Target, the lactose-specific IIa component of the PTS system from Lactobacillales: MELGISRDQLTTISMNVILHAGNARDLNMSALDMLAKSDKDYDEIKRKMDSARKEINQAHKLQTDMIQLEANDKEVPFSVLFIHAQDTLMTITSEVMMTEKIVTILKNLEE

Starting antibody Fv, numbered sequentially along each chain: VH: QVQLVQSGAEVKKPGASVKVSCKAFGYTFTKDDIHWVRQAPGQGLEWVGWIDPDKIYTNYAQKFQGRVTMTRDTSISTAYMELSRLRSDDTAVYYCARLNQYLPALDIWGQGTMVTVSS VL: DIQMTQSPSSVSASVGDRVTIACRASESIRPFVNWYQQRPGKAPQLLIYAAKNLQSGVPSRFSGSGSGTDFTLTINSLQPEDFATYYCQQTKNLTSTFGGGTKLEIK

In silico complex, binder last:
């Protein structure tokens, strides 16, 4: 199997995924804190959630490329750091999806 | 070979709009973000924003929010930046550049498009 | 927003000198710093990515280093073709910011 990416490149990609996932989590937690207030600014909450999605998208592109390398018979080296990066990304993706649902539920209840 | 080719120089009056194109060659256009960076005469580099040509996500510098729109046409591998309500201080060379996501860095730059705003 | 402060704004040096250009970030950004060279009338070109890695085709006299908030570009044995303006850039978040630039003038 032909090598698709070096270990150094995979380390850089993994750090980039973790960075974007962390940025998304910070934005999502900030949005949840605002939702917990009685005086909610839904426009600012939406801006934070949109930014969280953009961060997730940056990380997902890197993850998708690694999957596509393996699907095209290119070797991606085993990396505990990359596994951690993927776990972090999938966890925050779930948290963001749930927060978006909470926003929808709260808006519907207020109508 | 991998390259970005931009549209030609533009002369505009204050209040008008300009749309600069950036055509990609030699790589899969949708894989990498396109950044736009401008440089006023004698000045440094100023980041304008980026577009993800696959998902159509954009992010603009706060200074340009509300005046800039970035779009793309994947059928011709071309990104666009439109700047509205032009002012004389928008006079600059506008560059497009590819973000190589593995570095990450702007590894391929267009030749630049001079936009001159004068009455 | 992450601010990038670049120093000096200009430097004059002789062929063969060692030159060091500094870039400081308003918060920790390691290793998400890139360096670009821009020759007069030309588009910028990538020199160094991820703080220390040379882009393909860049001479080994260029090097980058740094940690946390403080980053440097060093040119060993300055050559006439190194007359240019140099920019640092951060890529840590969704925004991207450049340093103010350093113009390198050859004596």
């Amino acid at each position: 199997m032909e090598l698709g990416i070096s270990r150094d490149q995979l380390t850089t990609i993994s750090m980039n995924v973790i960075l974007h996932a962390g940025n998304a989590r910070d934005l999502n937690m900030s949005a949840l804190d605002m939702l917990a207030k009685s005086d909610k600014d839904y426009d600012e909450i939406k801006r934070k959630m949109d930014s969280a999605r953009k961060e997730i998208n940056q990380a997902h592109k890197l993850q998708t490329d690694m999957i596509q390398l393996e699907a095209n018979d290119k070797e991606v080296p085993f990396s505990v750091l990359f596994i951690h990066a993927q776990d972090t990304l999938m966890t925050i993706t779930s948290e963001v999806m749930m927060t978006e649902k909470i926003v929808t539920i709260l808006k519907n209840l207020e109508e | 070979q991998v390259q970005l080719v931009q549209s030609g120089a533009e002369v505009k009056k204050p209040g008008a709009s300009v749309k600069v194109s950036c055509k990609a060659f030699g790589y899969t256009f949708t894989k990498d973000d396109i950044h736009w960076v401008r440089q006023a005469p004698g000045q440094g580099l100023e980041w304008v924003g980026w577009i993800d040509p696959d998902k159509i996500y954009t992010n603009y510098a706060q200074k340009f929010q509300g005046r800039v729109t970035m779009t793309r046409d994947t059928s011709i591998s071309t990104a666009y930046m439109e700047l509205s309500r032009l002012r004389s201080d928008d006079t600059a060379v506008y560059y497009c550049a590819r973000l190589n996501q593995y570095l990450p860095a702007l590894d391929i730059w267009g030749q630049g498009t001079m936009v001159t705003v004068s009455s | 927003d992450i601010q990038m402060t670049q120093s000096p704004s200009s430097v004059s040096a002789s062929v063969g000198d060692r030159v060091t250009i500094a870039c400081r970030a308003s918060e920790s950004i390691r290793p998400f710093v890139n360096w670009y060279q821009q020759r007069p009338g030309k588009a910028p070109q990538l020199l160094i990515y991820a703080a220390k890695n040379l882009q393909s085709g860049v001479p080994s006299r260029f090097s980058g280093s740094g940690s946390g908030t403080d980053f440097t570009l060093t040119i060993n044995s300055l050559q006439p073709e190194d007359f240019a303006t140099y920019y640092c850039q951060q890529t840590k978040n969704l925004t991207s910011t450049f340093g103010g630039g350093t113009k390198l003038e050859i004596k």

Every structure and outcome below comes from computational prediction of the binding interface, and none has been measured.

## Step 1: VL F32L

Q: If we make VL F32L, do we lose affinity?

A: Yes, predicted affinity falls, so the starting design remains the parent sequence, the best so far. VL Phe32 in CDR-L1 rests against target Asn16 and Leu19, whereas leucine only grazes Leu19. VL Pro31 and Lys92 also lose their packing, although VH Asp52 gains some against target Lys61. The broad ring probably helps seat this part of VL.

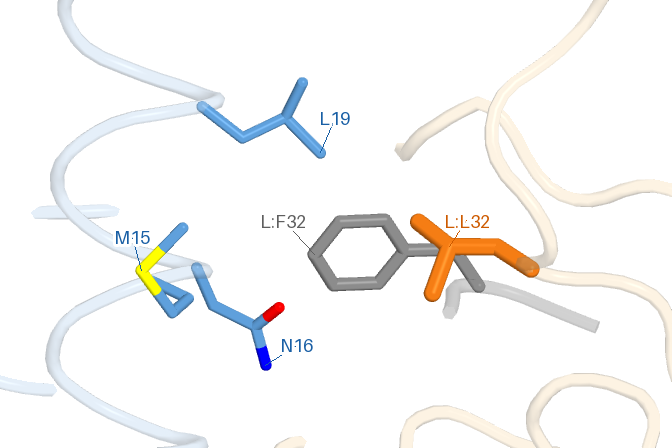
VL F32L, with the old side chain in gray, the new one in orange, and target Met15, Asn16 and Leu19 in blue. These views use one predicted model apiece and draw its polar contacts as dashes; the text follows the consensus of the predictions, so the two can differ.

## Step 2: VH D52S and N59Q

Q: Is VH D52S with VH N59Q an upgrade?

A: No, it is more of a predicted sidegrade, and the parent sequence stays. In CDR-H2, serine gives up VH Asp52's hydrogen bond to target Asn57 and salt bridge to Lys61. VH Gln59 hydrogen-bonds to target Lys54, which the shorter asparagine hardly reaches. The gain may offset the loss.

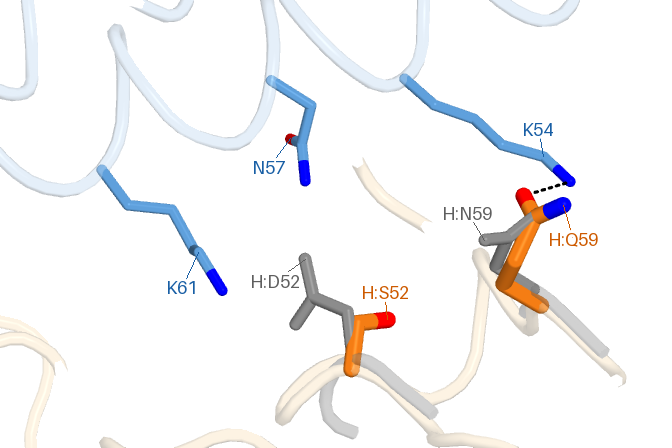
VH D52S and N59Q with target Lys54, Asn57 and Lys61.

## Step 3: VH Q101S and VL N93S

Q: Could you help me understand how VH Q101S with VL N93S affects recognition of the target?

A: Predicted recognition improves, and both swaps enter the parent sequence. In CDR-H3, VH Gln101 lies against target Leu62 and hydrogen-bonds to Asp65; serine instead bonds through its backbone to target Asn16. In CDR-L3, VL position 93 loses a faint contact with target Asn23. These contacts do not readily explain the gain, and neither swap can take sole credit.

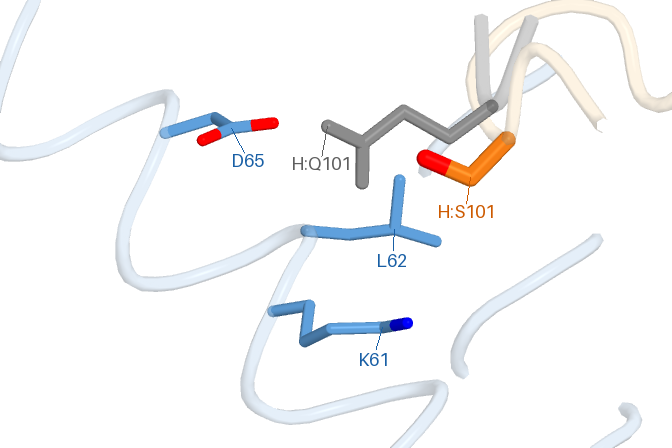
VH Q101S with target Lys61, Leu62 and Asp65.

## Step 4: VH S101K

Q: If we make VH S101K, do we lose affinity?

A: No, we are predicted to gain it, and lysine joins the parent sequence. VH Lys101 keeps the backbone bond to target Asn16 while adding packing against Lys61 and Leu62 and a salt bridge to Asp65. Its long hydrocarbon stem seems well suited to lying along the helix and delivering a positive charge to the carboxylate.

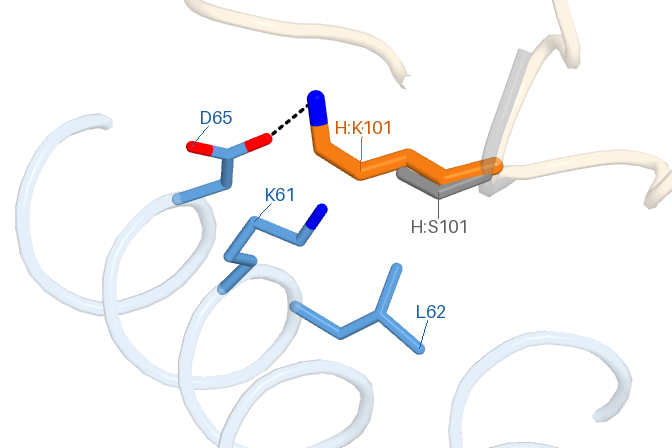
VH S101K with target Lys61, Leu62 and Asp65.

## Step 5: VH Y102N

Q: Is VH Y102N an upgrade?

A: No, it is a predicted downgrade and is dropped. VH Tyr102 in CDR-H3 nestles against target Ile13, Leu62, Asp65 and Met66 and hydrogen-bonds to Asp65. Asparagine retains only the Ile13 contact, and VH Lys31 loses its salt bridge to target Asp65. A small polar side chain probably cannot cover this largely hydrophobic patch.

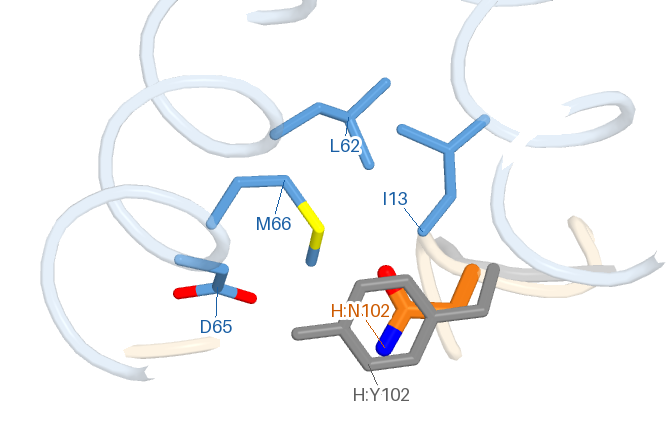
VH Y102N with target Ile13, Leu62, Asp65 and Met66.

## Step 6: VH K101S and Y102L

Q: What do VH K101S and Y102L together do to recognition?

A: Modelled recognition suffers, so neither is kept. VH Ser101 offers a hydrogen bond to target Asp65 in place of lysine's salt bridge, packing and backbone bond. VH Leu102 lies against target Asp65 alone, without tyrosine's hydrogen bond, while VL Phe32 picks up target Met15. Step 4 already favors lysine over serine, so leucine's share of the loss is uncertain.

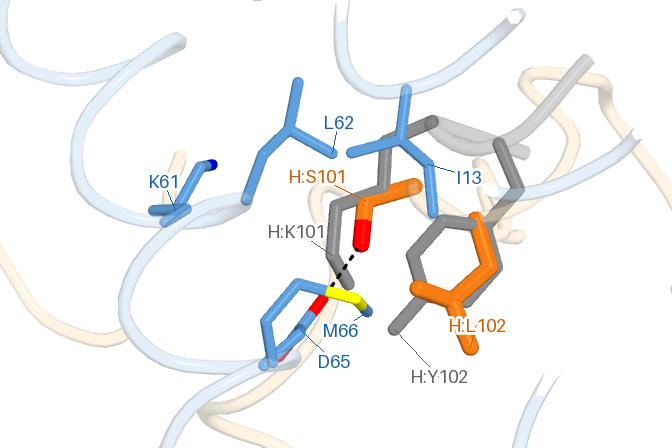
VH K101S and Y102L with target Ile13, Lys61, Leu62, Asp65 and Met66.

## Step 7: VH K101T

Q: If we make VH K101T, do we lose affinity?

A: Yes, predicted affinity falls sharply, and lysine stays. Threonine preserves the backbone bond to target Asn16 and the packing against Leu62, but loses the Lys61 contact and the Asp65 salt bridge. Lost reach and charge probably contribute, though the contacts do not fully explain so large a drop.

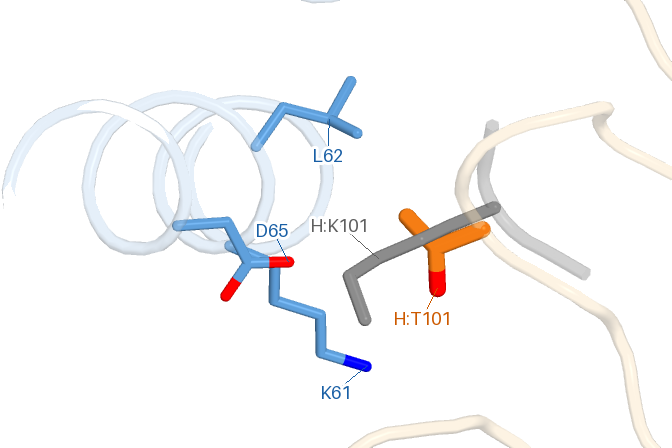
VH K101T with target Lys61, Leu62 and Asp65.

## Step 8: VH D33R

Q: Is VH D33R an upgrade?

A: No, it is a large predicted downgrade and is discarded. VH Asp33 in CDR-H1 hydrogen-bonds to target Gln58 and forms a salt bridge with Lys61. Arginine pairs with target Glu55 instead, and the antibody shifts position. VH Tyr57 gains contacts with target Ser51 and Glu55, but VH Asp52 loses its bonds to target Asn57 and Lys61, and VH Lys31 its bridge to target Asp65. A long, positive side chain facing target Lys61 likely unsettles the whole polar network.

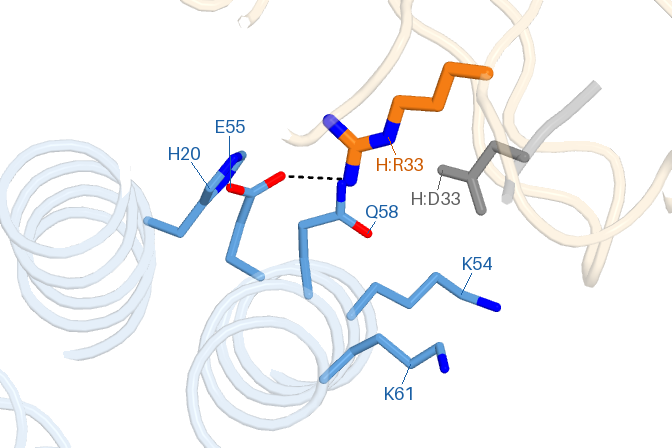
VH D33R with target Lys54, Glu55, Gln58 and Lys61.

## Step 9: VH T58S and Y102T

Q: How does VH T58S with VH Y102T affect recognition?

A: Recognition is predicted to suffer, leaving the parent sequence unchanged. VH position 58 in CDR-H2 bonds to target Lys54 through its backbone with either side chain. VH Thr102 holds on to target Ile13 but loses Leu62, Asp65 and Met66. The resemblance to step 5 makes the missing tyrosine the likelier cause.

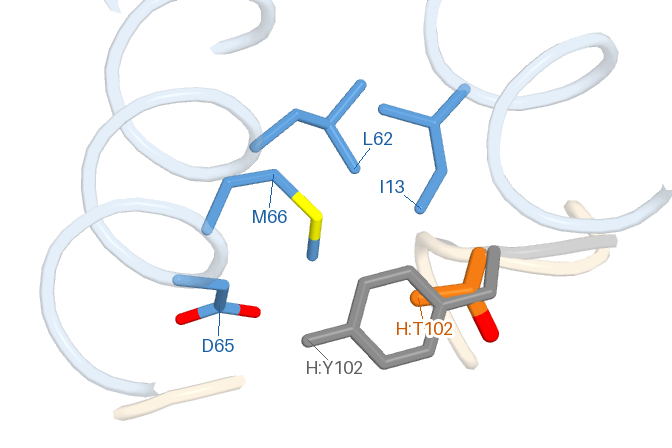
VH Y102T with target Ile13, Leu62, Asp65 and Met66.

## Step 10: VH D52N and VL L94N

Q: If we make VH D52N and VL L94N, do we lose affinity?

A: Yes, computed affinity falls steeply, and both are dropped. In the parent sequence, VH Asp52 bonds to target Asn57 and Lys61, and VL Leu94 in CDR-L3 leans on target Lys54 and Glu55. The variant cannot be placed reliably on the target, so its contacts are unknown. Removing a charge and a hydrophobic surface together may be too much, but their effects cannot be separated.

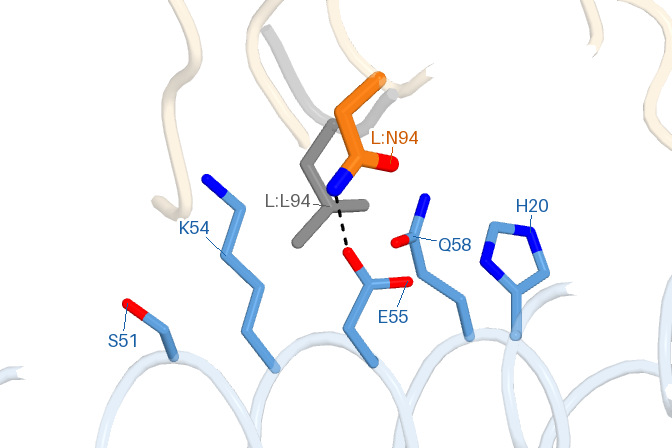
VL L94N with target Ser51, Lys54, Glu55 and Gln58.

## Step 11: VH D52E and VL F32Y

Q: Is VH D52E with VL F32Y an upgrade?

A: No, the prediction is a sidegrade, and neither is adopted. VH Glu52 keeps the salt bridge to target Lys61 and packs against it, but loses the Asn57 bond. VL Tyr32 still covers target Leu19 and now hydrogen-bonds to Asn16. Elsewhere, VH Lys31 gains a backbone bond to target Lys61, VH Lys101 loses its own to target Asn16, and VL Pro31 leaves target Met15. Preserving the charge and the ring may be why the pair is tolerated.

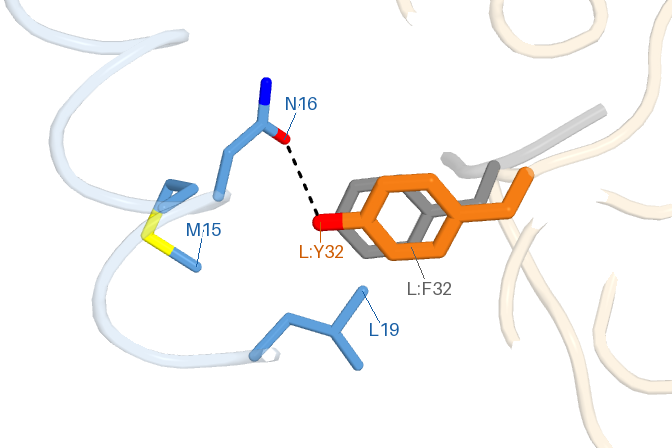
VL F32Y with target Met15, Asn16 and Leu19.

## Step 12: VH K101E and Y102G

Q: Could you explain the effect of VH K101E and Y102G on recognition?

A: Predicted recognition suffers badly, and the parent sequence stands. VH Glu101 keeps target Asn16 and Leu62 and hydrogen-bonds to Gln58, but loses the Lys61 packing and cannot form a salt bridge with the like-charged Asp65. VH Gly102, lacking a side chain, merely brushes target Thr12, Ile13 and Leu62. Both swaps plausibly contribute, despite new packing between VH Pro104 and target Asn16.

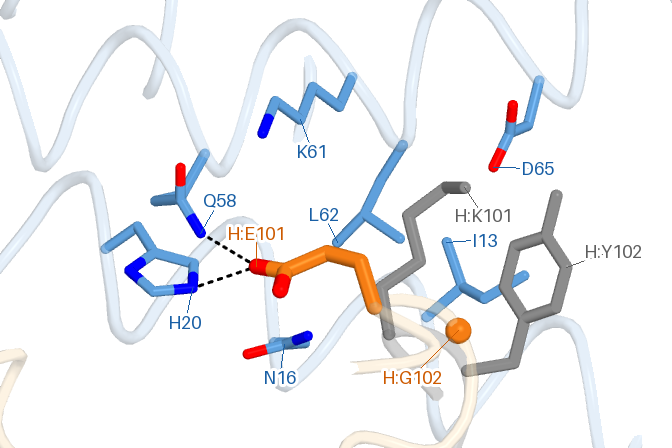
VH K101E and Y102G with target Ile13, Asn16, Gln58, Lys61, Leu62 and Asp65.

## Step 13: VH K101Y

Q: If we make VH K101Y, do we lose affinity?

A: Yes, affinity is expected to fall, so lysine remains. Tyrosine still lies along target Lys61 and Leu62, but loses the Asn16 bond and trades the Asp65 salt bridge for a hydrogen bond. VH Asp33 and Asp52 form bridges to target Lys54, the former releasing target Gln58 and Lys61 and the latter target Asn57. Bulk apparently cannot stand in for a flexible, positive side chain.

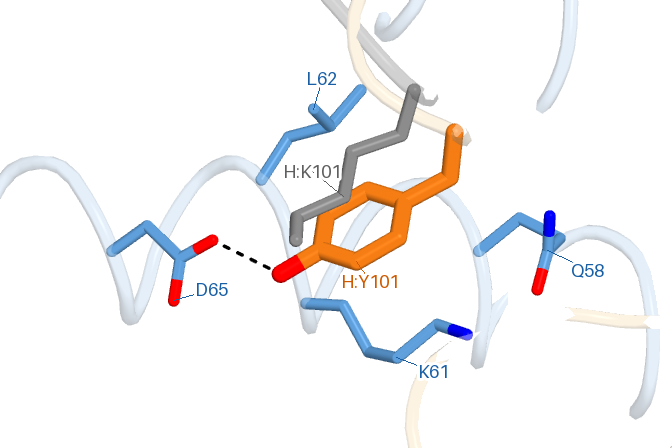
VH K101Y with target Gln58, Lys61, Leu62 and Asp65.

## Step 14: VL P31L and K92S

Q: Is VL P31L with VL K92S an upgrade?

A: Yes, it is a predicted upgrade, and both join the parent sequence. VL Leu31 only skims target Met15, where proline packs, and VL Phe32 now takes up that contact. In CDR-L3, VL Ser92 keeps the backbone bond to target Asn23 but sheds lysine's packing against Leu19. The swaps may let the ring settle better, though their own contacts do not explain the gain and neither is tested alone.

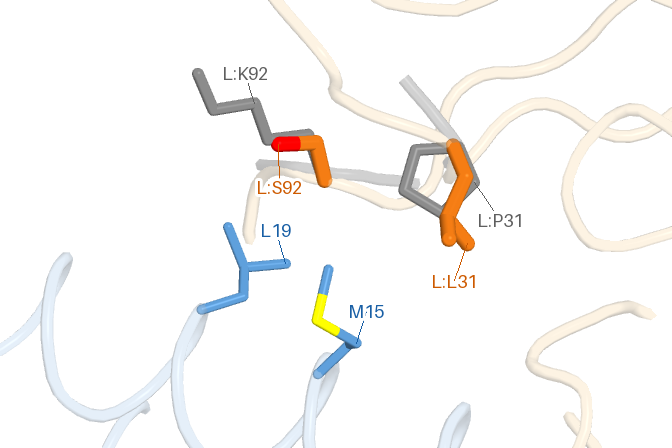
VL P31L and K92S with target Met15 and Leu19.

## Step 15: VH D33N and VL S92K

Q: What happens to recognition with VH D33N and VL S92K?

A: Modelled recognition suffers, and neither is carried forward. VH Asn33 still hydrogen-bonds to target Gln58, but its link to Lys61 changes from a salt bridge to a hydrogen bond. VL Lys92 regains target Leu19 and keeps the Asn23 bond. The lost negative charge is a plausible cause, consistent with step 8, but undoing part of step 14 may also matter.

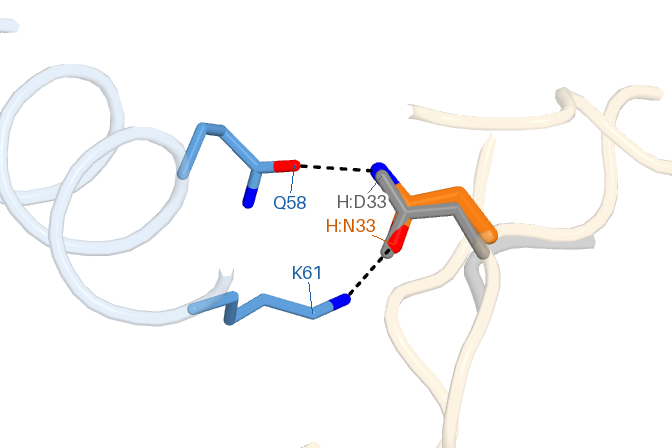
VH D33N with target Gln58 and Lys61.

## The resulting design

The best design carries VH Q101K and VL P31L, K92S and N93S. It is predicted to bind far better than the start, with a confidently modelled interface.

Its sequence: VH: QVQLVQSGAEVKKPGASVKVSCKAFGYTFTKDDIHWVRQAPGQGLEWVGWIDPDKIYTNYAQKFQGRVTMTRDTSISTAYMELSRLRSDDTAVYYCARLNKYLPALDIWGQGTMVTVSS VL: DIQMTQSPSSVSASVGDRVTIACRASESIRLFVNWYQQRPGKAPQLLIYAAKNLQSGVPSRFSGSGSGTDFTLTINSLQPEDFATYYCQQTSSLTSTFGGGTKLEIK

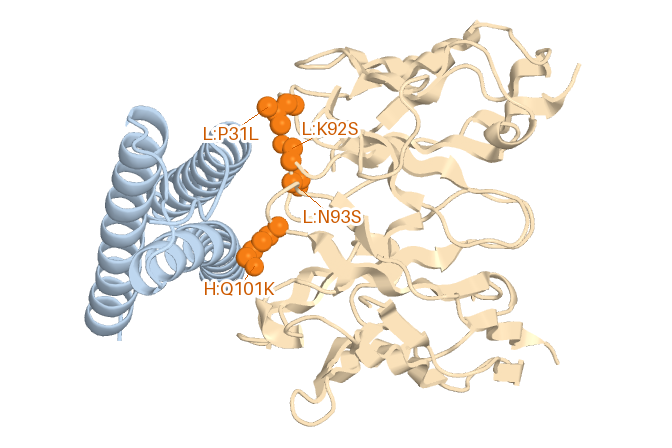
The whole final complex, with the target in pale blue, the binder in pale orange and the side chains that differ from the start as orange spheres.

## What this target wants

In CDR-H3, the predictions favor a long, positive side chain at VH 101 that reaches target Asp65, beside a tyrosine at VH 102 that covers target Ile13, Leu62 and Met66. They also favor acidic residues facing target Lys61: aspartate at VH 33 and, less strictly, at VH 52, where glutamate and even serine are tolerated alongside a partner swap. VH Lys31 adds another bridge to target Asp65, though it is never varied.

In VL, they favor an aromatic ring at position 32 over target Asn16 and Leu19. Leucine at VL 31 and serines at VL 92 and 93 have support only from paired swaps, as does keeping the hydrophobic VL Leu94 against target Lys54 and Glu55.

The predictions argue against a positive charge at VH 33, neutral or acidic replacements for VH Lys101, smaller non-aromatic residues at VH 102 or VL 32, and asparagine at VH 52 and VL 94 together.